Designing a minibinder for a Flavobacterium adenylate cyclase

The target is adenylate cyclase 2 from Flavobacterium, possibly just one domain of it.

Target sequence: MKYSSILQIDDDLDDCDFFKDALEGVSECTYMAIHNPLLVLGELRKLKYTPDLILLDINMPKMSGATLLQLLRKENSIKNIPVIIFSTSPYSEKEKTDLLNVLAYITKPNTFQELTLKIKQLLEI

The starting design, an 83-residue helical minibinder: SRRRRRQRRRIRLYFIYREFVRRVRAGEESLEEILREVQEQRERVVEEERREGDEEGVREARRFFRRLRRRLRELDRERRRRQ

The two are predicted to dock like this:
């Protein structure tokens, strides 16, 4: 597998549960979700945990994903981890310009089968 | 099998979730109308799980729809604030 440990940052508990279910259905990849963007840096420091891929939602009420991405890129132990923007909305070109150093922009699939296939593609399995 | 029933349930619930979220974000229908349809879907899903004797499935469905209604209200408030 290309990635063995995924951190999903998304305030939507159901989207996270669906993603986890699909991921566990096709792989042994380790998974963690953080639902409050304000807690992400603290949680990562306390756990001494280093994911090898971050899925980041942009449209989070307490802190935008763009703001969080900038904070992550300043943290030496985390700043080089690949980030995929994984959101329900298409992005403007201006928003993409503000989200530099991301691996990809992926719109959340509309069916569970597509979600599963996207995960297989992502993990190269 | 239990694994196949759980998988079919997840497939169905995901579709329901994505569809209602899309409708609330589109803003072309009242939240009240959408929530009424959510309640109808809840009744159908719960009834099917009960008919299959899947008590865990019933609990999962009820929890899912409770969270979905909460999420749809949040999304509606966020959409209206931005407009």
């Amino acid at each position: 597998m290309k990635y063995s440990s995924i951190l999903q940052i998304d305030d939507d508990l159901d989207d996270c549960d669906f993603f986890k279910d699909a991921l566990e259905g096709v792989s042994e990849c380790t998974y963690m979700a953080i639902h409050n963007p304000l807690l992400v840096l603290g949680e990562l420091r306390k756990l001494k945990y280093t994911p090898d891929l971050i899925l980041l939602d942009i449209n989070m009420p307490k802190m935008s994903g763009a703001t969080l991405l900038q904070l992550l890129r300043k943290e030496n132990s985390i700043k080089n981890i690949p980030v995929i923007i994984f959101s329900t909305s298409p992005y403007s070109e201006k928003e993409k310009t503000d989200l530099l150093n991301v691996l990809a922009y992926i719109t959340k699939p509309n069916t569970f089968q597509e979600l599963t296939l996207k995960i297989k593609q992502l993990l190269e399995i | 099998s239990r694994r196949r029933r759980r998988q079919r349930r997840r497939i169905r619930l995901y579709f329901i979730y994505r569809e209602f979220v899309r409708r609330v974000r589109a803003g072309e229908e009242s939240l009240e109308e959408i929530l009424r349809e959510v309640q109808e879907q809840r009744e159908r899903v719960v009834e099917e799980e009960r008919r299959e004797g899947d008590e865990e499935g019933v609990r999962e469905a009820r929890r899912f729809f409770r969270r979905l209604r909460r999420r749809l209200r949040e999304l509606d408030r966020e959409r209206r604030r931005r407009q």

The site on the target combines an acidic helical stretch (Leu13, Asp14, Asp15, Asp17, Phe18, Asp21, Glu24, Gly25), a second helical patch (Phe112, Gln113, Leu115) and loop residues (Asp12, Pro109, Asn110, Thr111). All structures and binding effects here are computed, not measured. Each design makes substitutions in the running best, initially the starting design, and is compared with it.

1. Problem: Would R18V, in the binder's first helix, tighten or loosen the grip on the target? Solution: Loosen it, the prediction says. Arg18 forms a salt bridge with the target's Asp15 and rests against its Asn110. With valine, no reliable binding pose emerges, perhaps because a short, uncharged side chain suits this polar spot poorly. The starting design stays.

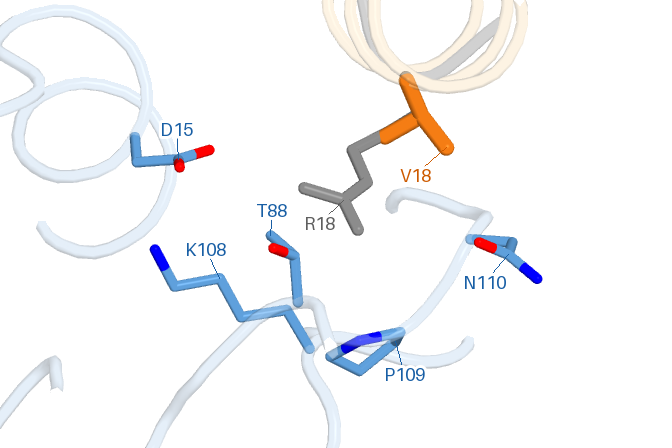
R18V overlaid on the earlier pose near target Asp15 and Asn110, with the old side chain gray, the new one orange and target residues blue. In every panel, a dashed line is a polar contact in that particular model; only those that persist from model to model count as bonds in the text.

2. Problem: With F64Y, in the third helix, is binding tightened or loosened? Solution: Loosened, by the look of the model. Phe64 lies against the target's Phe18, whereas the tyrosine design has no trustworthy pose. The added hydroxyl may be hard to accommodate, though the contacts do not show why. It is dropped.

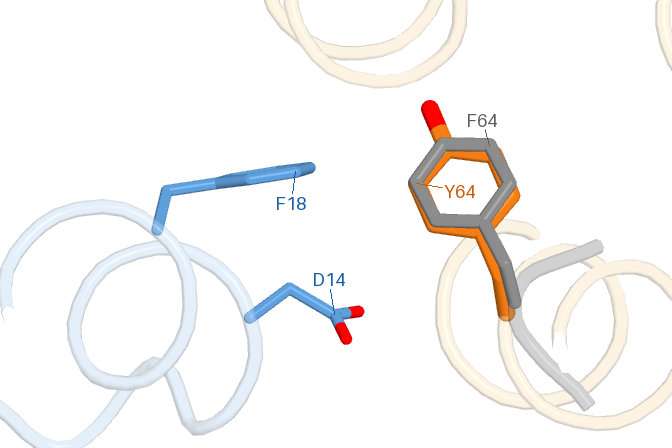
F64Y beside target Asp14 and Phe18.

3. Problem: What would you expect if I11V were applied to the first helix? Solution: Expect roughly unchanged binding. Ile11 touches the target's Phe112 and Gln113, while the smaller valine reaches only Phe112. The binder's Arg6 also loses its salt bridge to target Asp21. Neither loss seems costly, but with no gain, Ile11 stays.

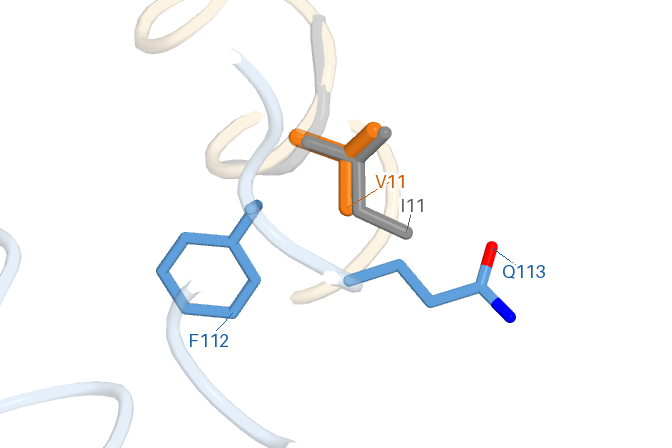
I11V beside target Phe112 and Gln113.

4. Problem: Would R6K in the first helix, with R71K in the third, tighten or loosen the grip? Solution: Neither, according to the prediction. Lys6 gives up arginine's salt bridge to target Asp21. Arg71 pairs with target Asp11 and Asp12, and Lys71 keeps the Asp12 bridge, which may be enough. The arginines are retained.

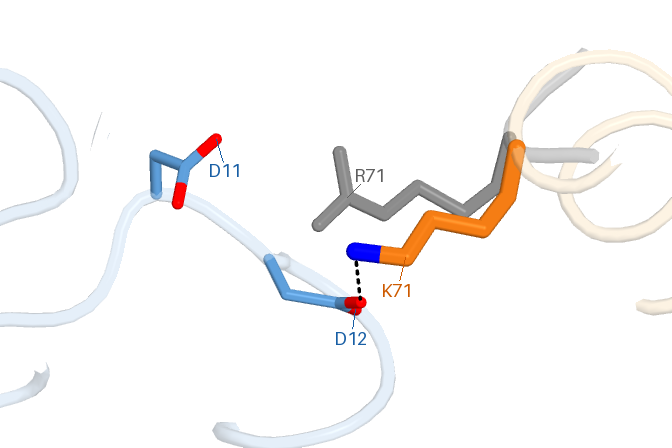
R71K beside target Asp11 and Asp12.

5. Problem: With R71I, is binding tightened or loosened? Solution: Loosened, as modelled. Isoleucine cannot form salt bridges with the target's Asp11 and Asp12, and the design finds no dependable pose. Since lysine is tolerated, positive charge is probably what this acidic patch needs. Arg71 stays.

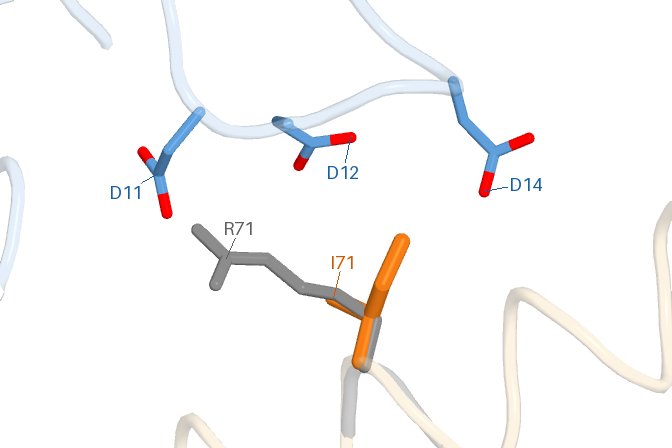
R71I overlaid on the earlier pose near target Asp11, Asp12 and Asp14.

6. Problem: What would you expect from Y14N and Y17H together in the first helix? Solution: Expect weaker binding. Tyr14 nestles among target Phe18, Pro109, Asn110, Thr111, Phe112 and Leu115, and hydrogen-bonds to the Pro109 backbone. Tyr17 hydrogen-bonds to target Asp12 and Asp15 and lies against Asp14, Asp15 and Phe18. With the smaller replacements the pose becomes uncertain, though neither can be blamed individually. The pair is discarded.

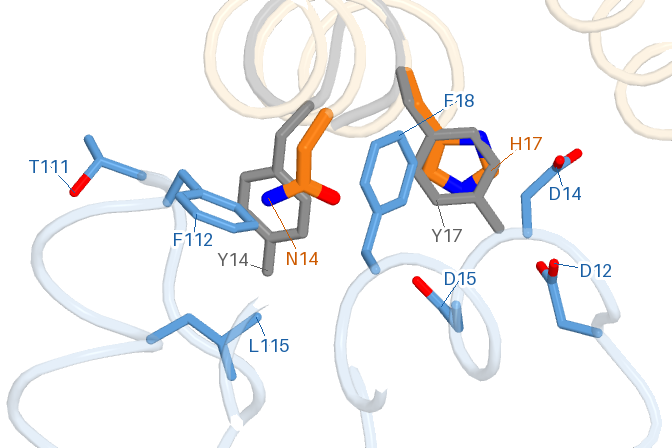
Y14N and Y17H overlaid on the earlier pose near target Asp12, Asp15, Phe18 and Phe112.

7. Problem: Would F64K tighten or loosen the grip? Solution: Tighten it, by prediction. Lysine preserves phenylalanine's contact with target Phe18 and adds salt bridges to Asp17 and Asp21. Its hydrocarbon stem and charged tip seem to suit an aromatic ring flanked by acids, as neither phenylalanine nor tyrosine can. Elsewhere, binder Arg18 gains a hydrogen bond to target Asn110, and Arg6 loses its bridge to Asp21. This becomes the running best.

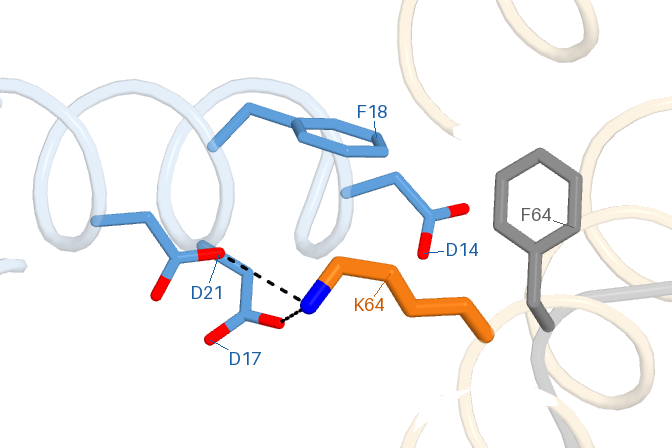
F64K among target Asp14, Asp17, Phe18 and Asp21.

8. Problem: With R10L, in the first helix, is binding tightened or loosened? Solution: Tightened, in the model. Leucine gives up arginine's salt bridge to target Asp21 but still presses against Asp21 and Phe112. Binder Arg6 regains its bridge to Asp21, while Lys64 loses its bridge to Asp17. A compact nonpolar group plausibly fits better against the Phe112 ring, with other residues serving the acid. R10L is carried forward.

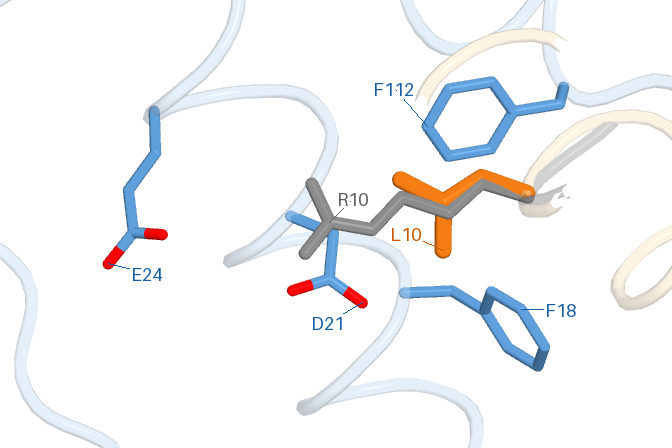
R10L among target Phe18, Asp21, Glu24 and Phe112.

9. Problem: What would you expect from E78Q, late in the third helix? Solution: Expect about the same binding. Glutamate and glutamine each only graze the target's Pro61, so removing this peripheral charge appears to matter little. The running best stands.

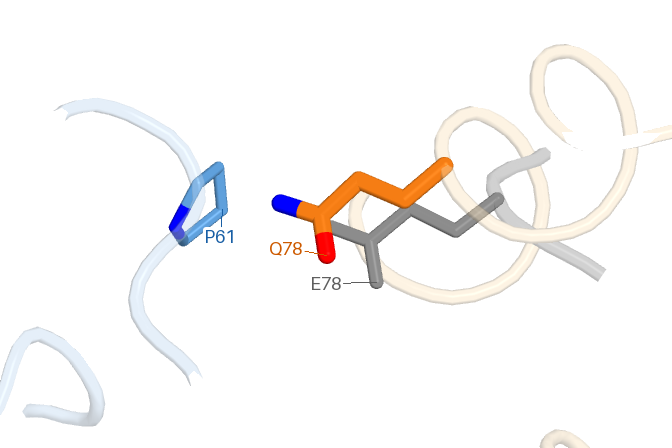
E78Q near target Pro61.

10. Problem: Would Y14K tighten or loosen the grip? Solution: Loosen it greatly, the prediction says. Tyr14 sits against target Phe18, Asn110, Thr111 and Phe112 and hydrogen-bonds to the Pro109 backbone. Lysine yields no credible pose. This pocket likely needs a broad ring with a hydrogen-bonding tip, which asparagine also lacks. Tyr14 stays.

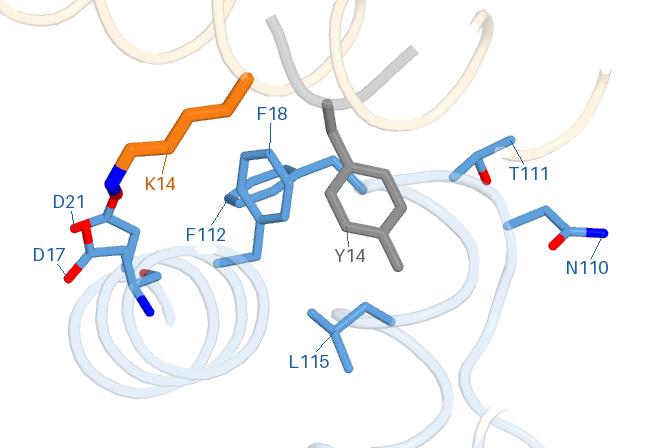
Y14K among target Phe18, Asn110, Thr111, Phe112 and Leu115.

11. Problem: With R3Q in the first helix and K64V in the third, is binding tightened or loosened? Solution: Sharply loosened, as computed. Gln3 loses arginine's hydrogen bond to the target's Gly25 backbone. Val64 only brushes target Phe18 and cannot replace lysine's bridge to Asp21. Binder Tyr17 and Arg18 also lose hydrogen bonds, although Arg18 and Arg67 pick up other contacts. Losing Lys64 is a plausible cause, but the substitutions are not separated. Neither is kept.

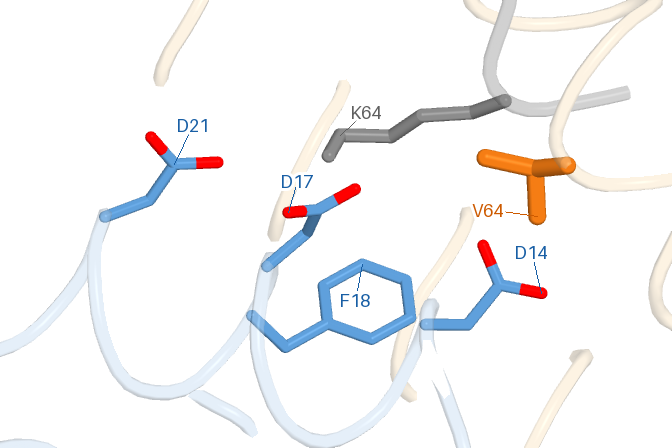
K64V among target Asp14, Asp17, Phe18 and Asp21.

12. Problem: What would you expect from Y17S with R18Q? Solution: Expect much weaker binding. Tyr17 hydrogen-bonds to target Asp12 and Asp15, and Arg18 to Asn110. Removing the ring and the neighboring positive charge together leaves no convincing pose, and this design alone cannot say which loss matters more. It is set aside.

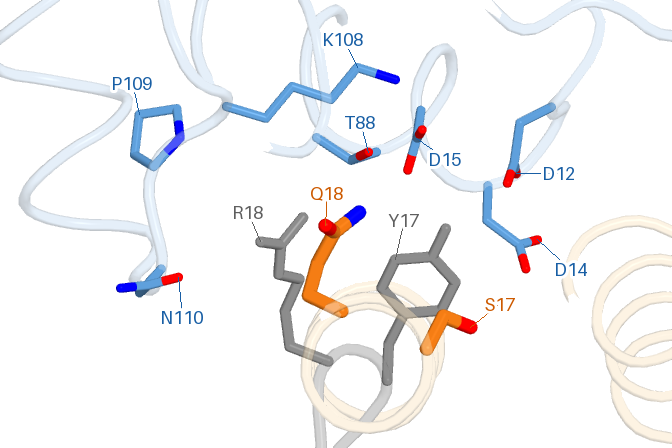
Y17S and R18Q near target Asp12, Asp15 and Asn110.

13. Problem: Would L10V tighten or loosen the grip? Solution: Neither, going by the model. Valine keeps the contact with target Phe112 and trades Asp21 for Phe18, so a smaller aliphatic residue seems adequate. Elsewhere, binder Arg3, Tyr17 and Arg18 lose hydrogen bonds, while Arg18 bridges to target Asp15 and Arg25 bonds to target Thr88. Leu10 remains.

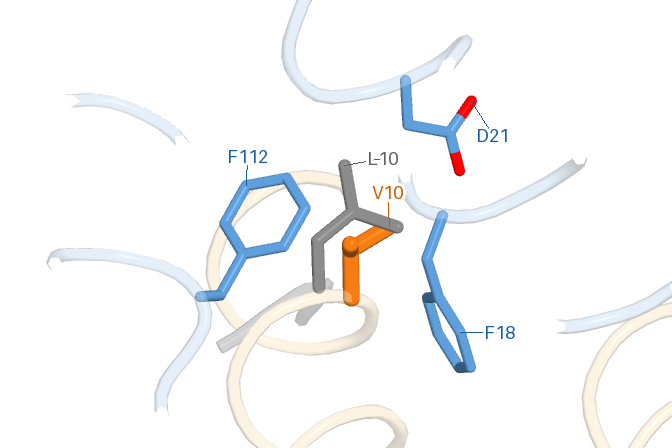
L10V beside target Phe18, Asp21 and Phe112.

14. Problem: With R18K, is binding tightened or loosened? Solution: Tightened, by the look of the prediction. Lysine loses arginine's hydrogen bond to target Asn110 and only skims Asp15, Pro109 and Asn110, while binder Lys64 recovers its bridge to target Asp17. The local contacts do not explain the gain. Unlike valine or glutamine, however, lysine preserves a positive charge near Asp15. R18K joins the running best.

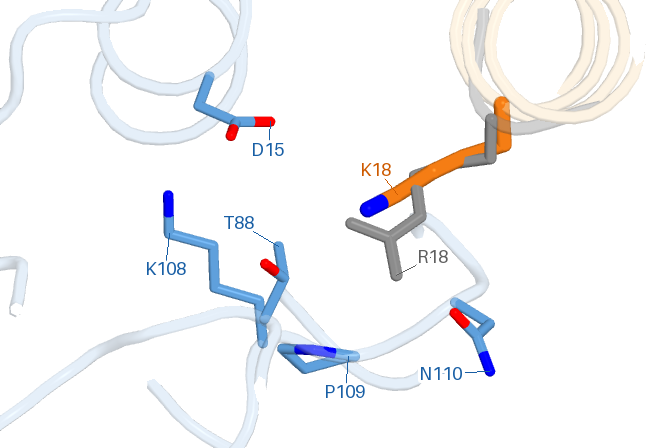
R18K near target Asp15, Pro109 and Asn110.

15. Problem: What would you expect from L10E? Solution: Expect far weaker binding. Leu10 rests against target Asp21 and Phe112, and with glutamate no reliable pose is found. A negative charge here would probably repel Asp21 and sit badly against the nonpolar ring. The running best is unchanged.

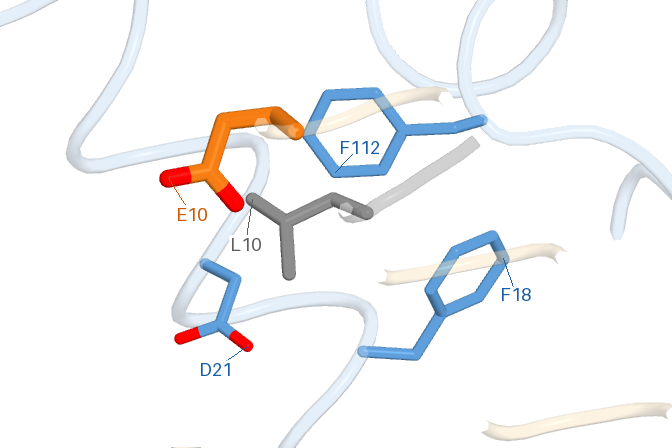
L10E beside target Phe18, Asp21 and Phe112.

16. Problem: Would F15A in the first helix, with R67L in the third, tighten or loosen the grip? Solution: Tighten it, as predicted. Binder position 15 makes no lasting target contact either way. Leu67 exchanges arginine's salt bridge to target Asp17 for packing against the target's Leu13 and Asp17. Binder Arg6 gains a bridge to target Glu24, and Leu68 a backbone hydrogen bond to target Asp14. The new nonpolar contact may help, but neither substitution is tested alone. Both are carried forward.

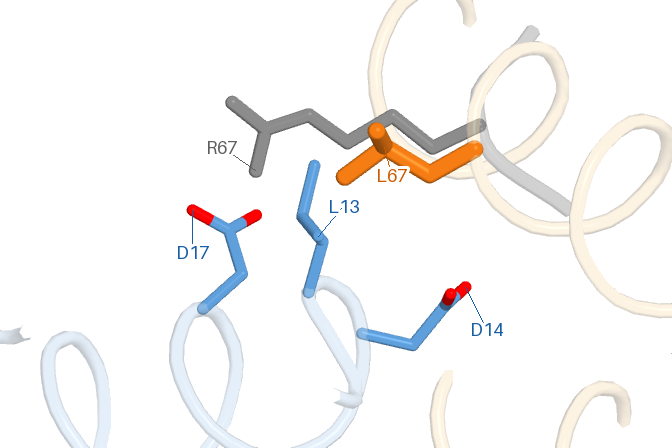
R67L beside target Leu13, Asp14 and Asp17.

17. Problem: With L10F, is binding tightened or loosened? Solution: Loosened, in the prediction. Phenylalanine touches target Asp21 and Phe112 just as leucine does, and binder Glu60 no longer sits close to the like-charged Asp21. These contacts do not account for the decline, though the ring may be too bulky where leucine and valine fit. Leu10 stays.

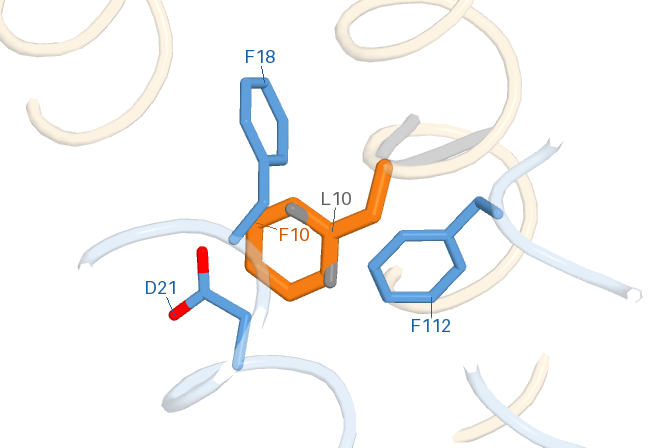
L10F beside target Phe18, Asp21 and Phe112.

18. Problem: What would you expect from Y17S alone? Solution: Expect little change in binding. Serine loses tyrosine's hydrogen bonds to target Asp12 and Asp15, but bonds to Asp14 and still touches Phe18. Binder Lys18 now bridges to Asp15 and Lys64 bonds to the Asp17 backbone, while Arg6 and Leu68 lose their links to target Glu24 and Asp14. This casts suspicion on R18Q in design 12, although the binder has changed since then. Tyr17 is retained.

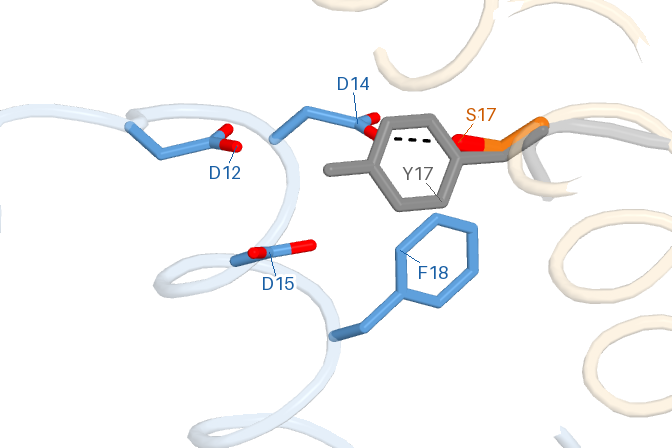
Y17S among target Asp12, Asp14, Asp15 and Phe18.

19. Problem: Would E60L, in the third helix, tighten or loosen the grip? Solution: Neither, by the computation. Leucine removes a like charge near target Asp21 but hardly touches that residue. Binder Arg63 and Lys64 gain contacts with target Asp17, while Tyr14 loses touch with target Leu115. Any repulsion seems minor or offset, and Glu60 stays.

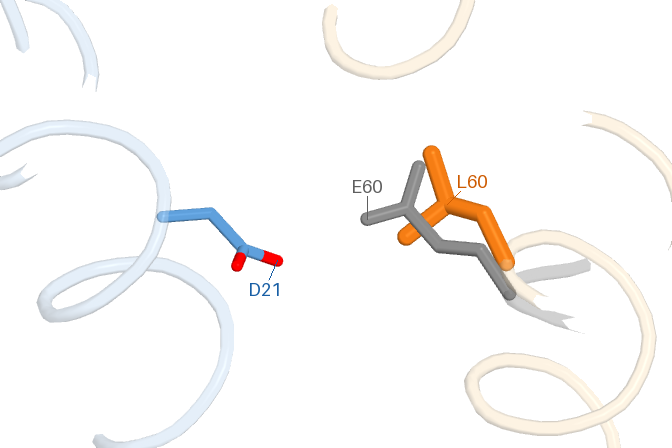
E60L near target Asp21.

The best design overall is design 16, which carries R10L, F15A, R18K, F64K and R67L. It has a confidently modelled interface and is predicted to bind far better than the starting design.

Final sequence: SRRRRRQRRLIRLYAIYKEFVRRVRAGEESLEEILREVQEQRERVVEEERREGDEEGVREARRKFRLLRRRLRELDRERRRRQ

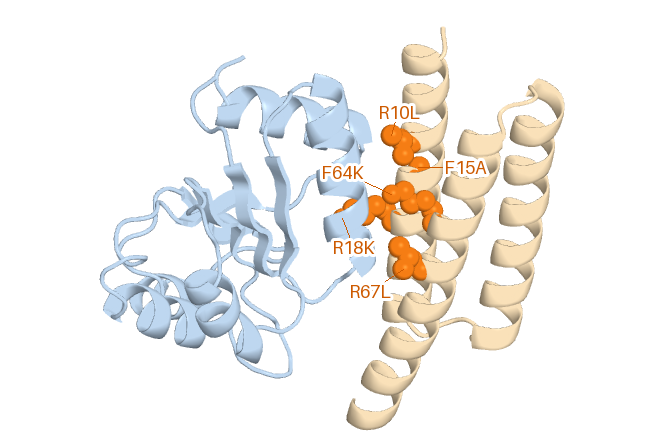
The whole final complex, with the target pale blue, the binder pale orange and side chains that differ from the start as orange spheres.

Against this target, the predictions favor a nonpolar center bordered by positive charges. In the binder's first helix, Tyr14 fills the pocket by target Phe18 and Phe112 and bonds to the Pro109 backbone. Position 10 prefers a modest aliphatic side chain, leucine or valine, and position 11 accepts isoleucine or valine. Position 18 does best with lysine, near target Asp15 and Asn110. Tyr17 makes broad contact, yet serine can stand in for it in the final design.

In the third helix, the predictions favor lysine at 64, spanning target Phe18, Asp17 and Asp21, and arginine or lysine at 71, facing Asp12. Leucine at 67 lies against the target's Leu13, though its benefit is seen only together with F15A. The substitutions tried at 60 and 78 make little difference.

The predictions argue against replacing Tyr14, placing an acid or a bulky ring at 10, putting an aromatic residue at 64, or removing the positive charge at 18, 64 or 71. Even on so acidic a site, positive charge is favored only in the right places: lysine helps at 64 but is strongly disfavored at 14, and leucine outperforms arginine at 10.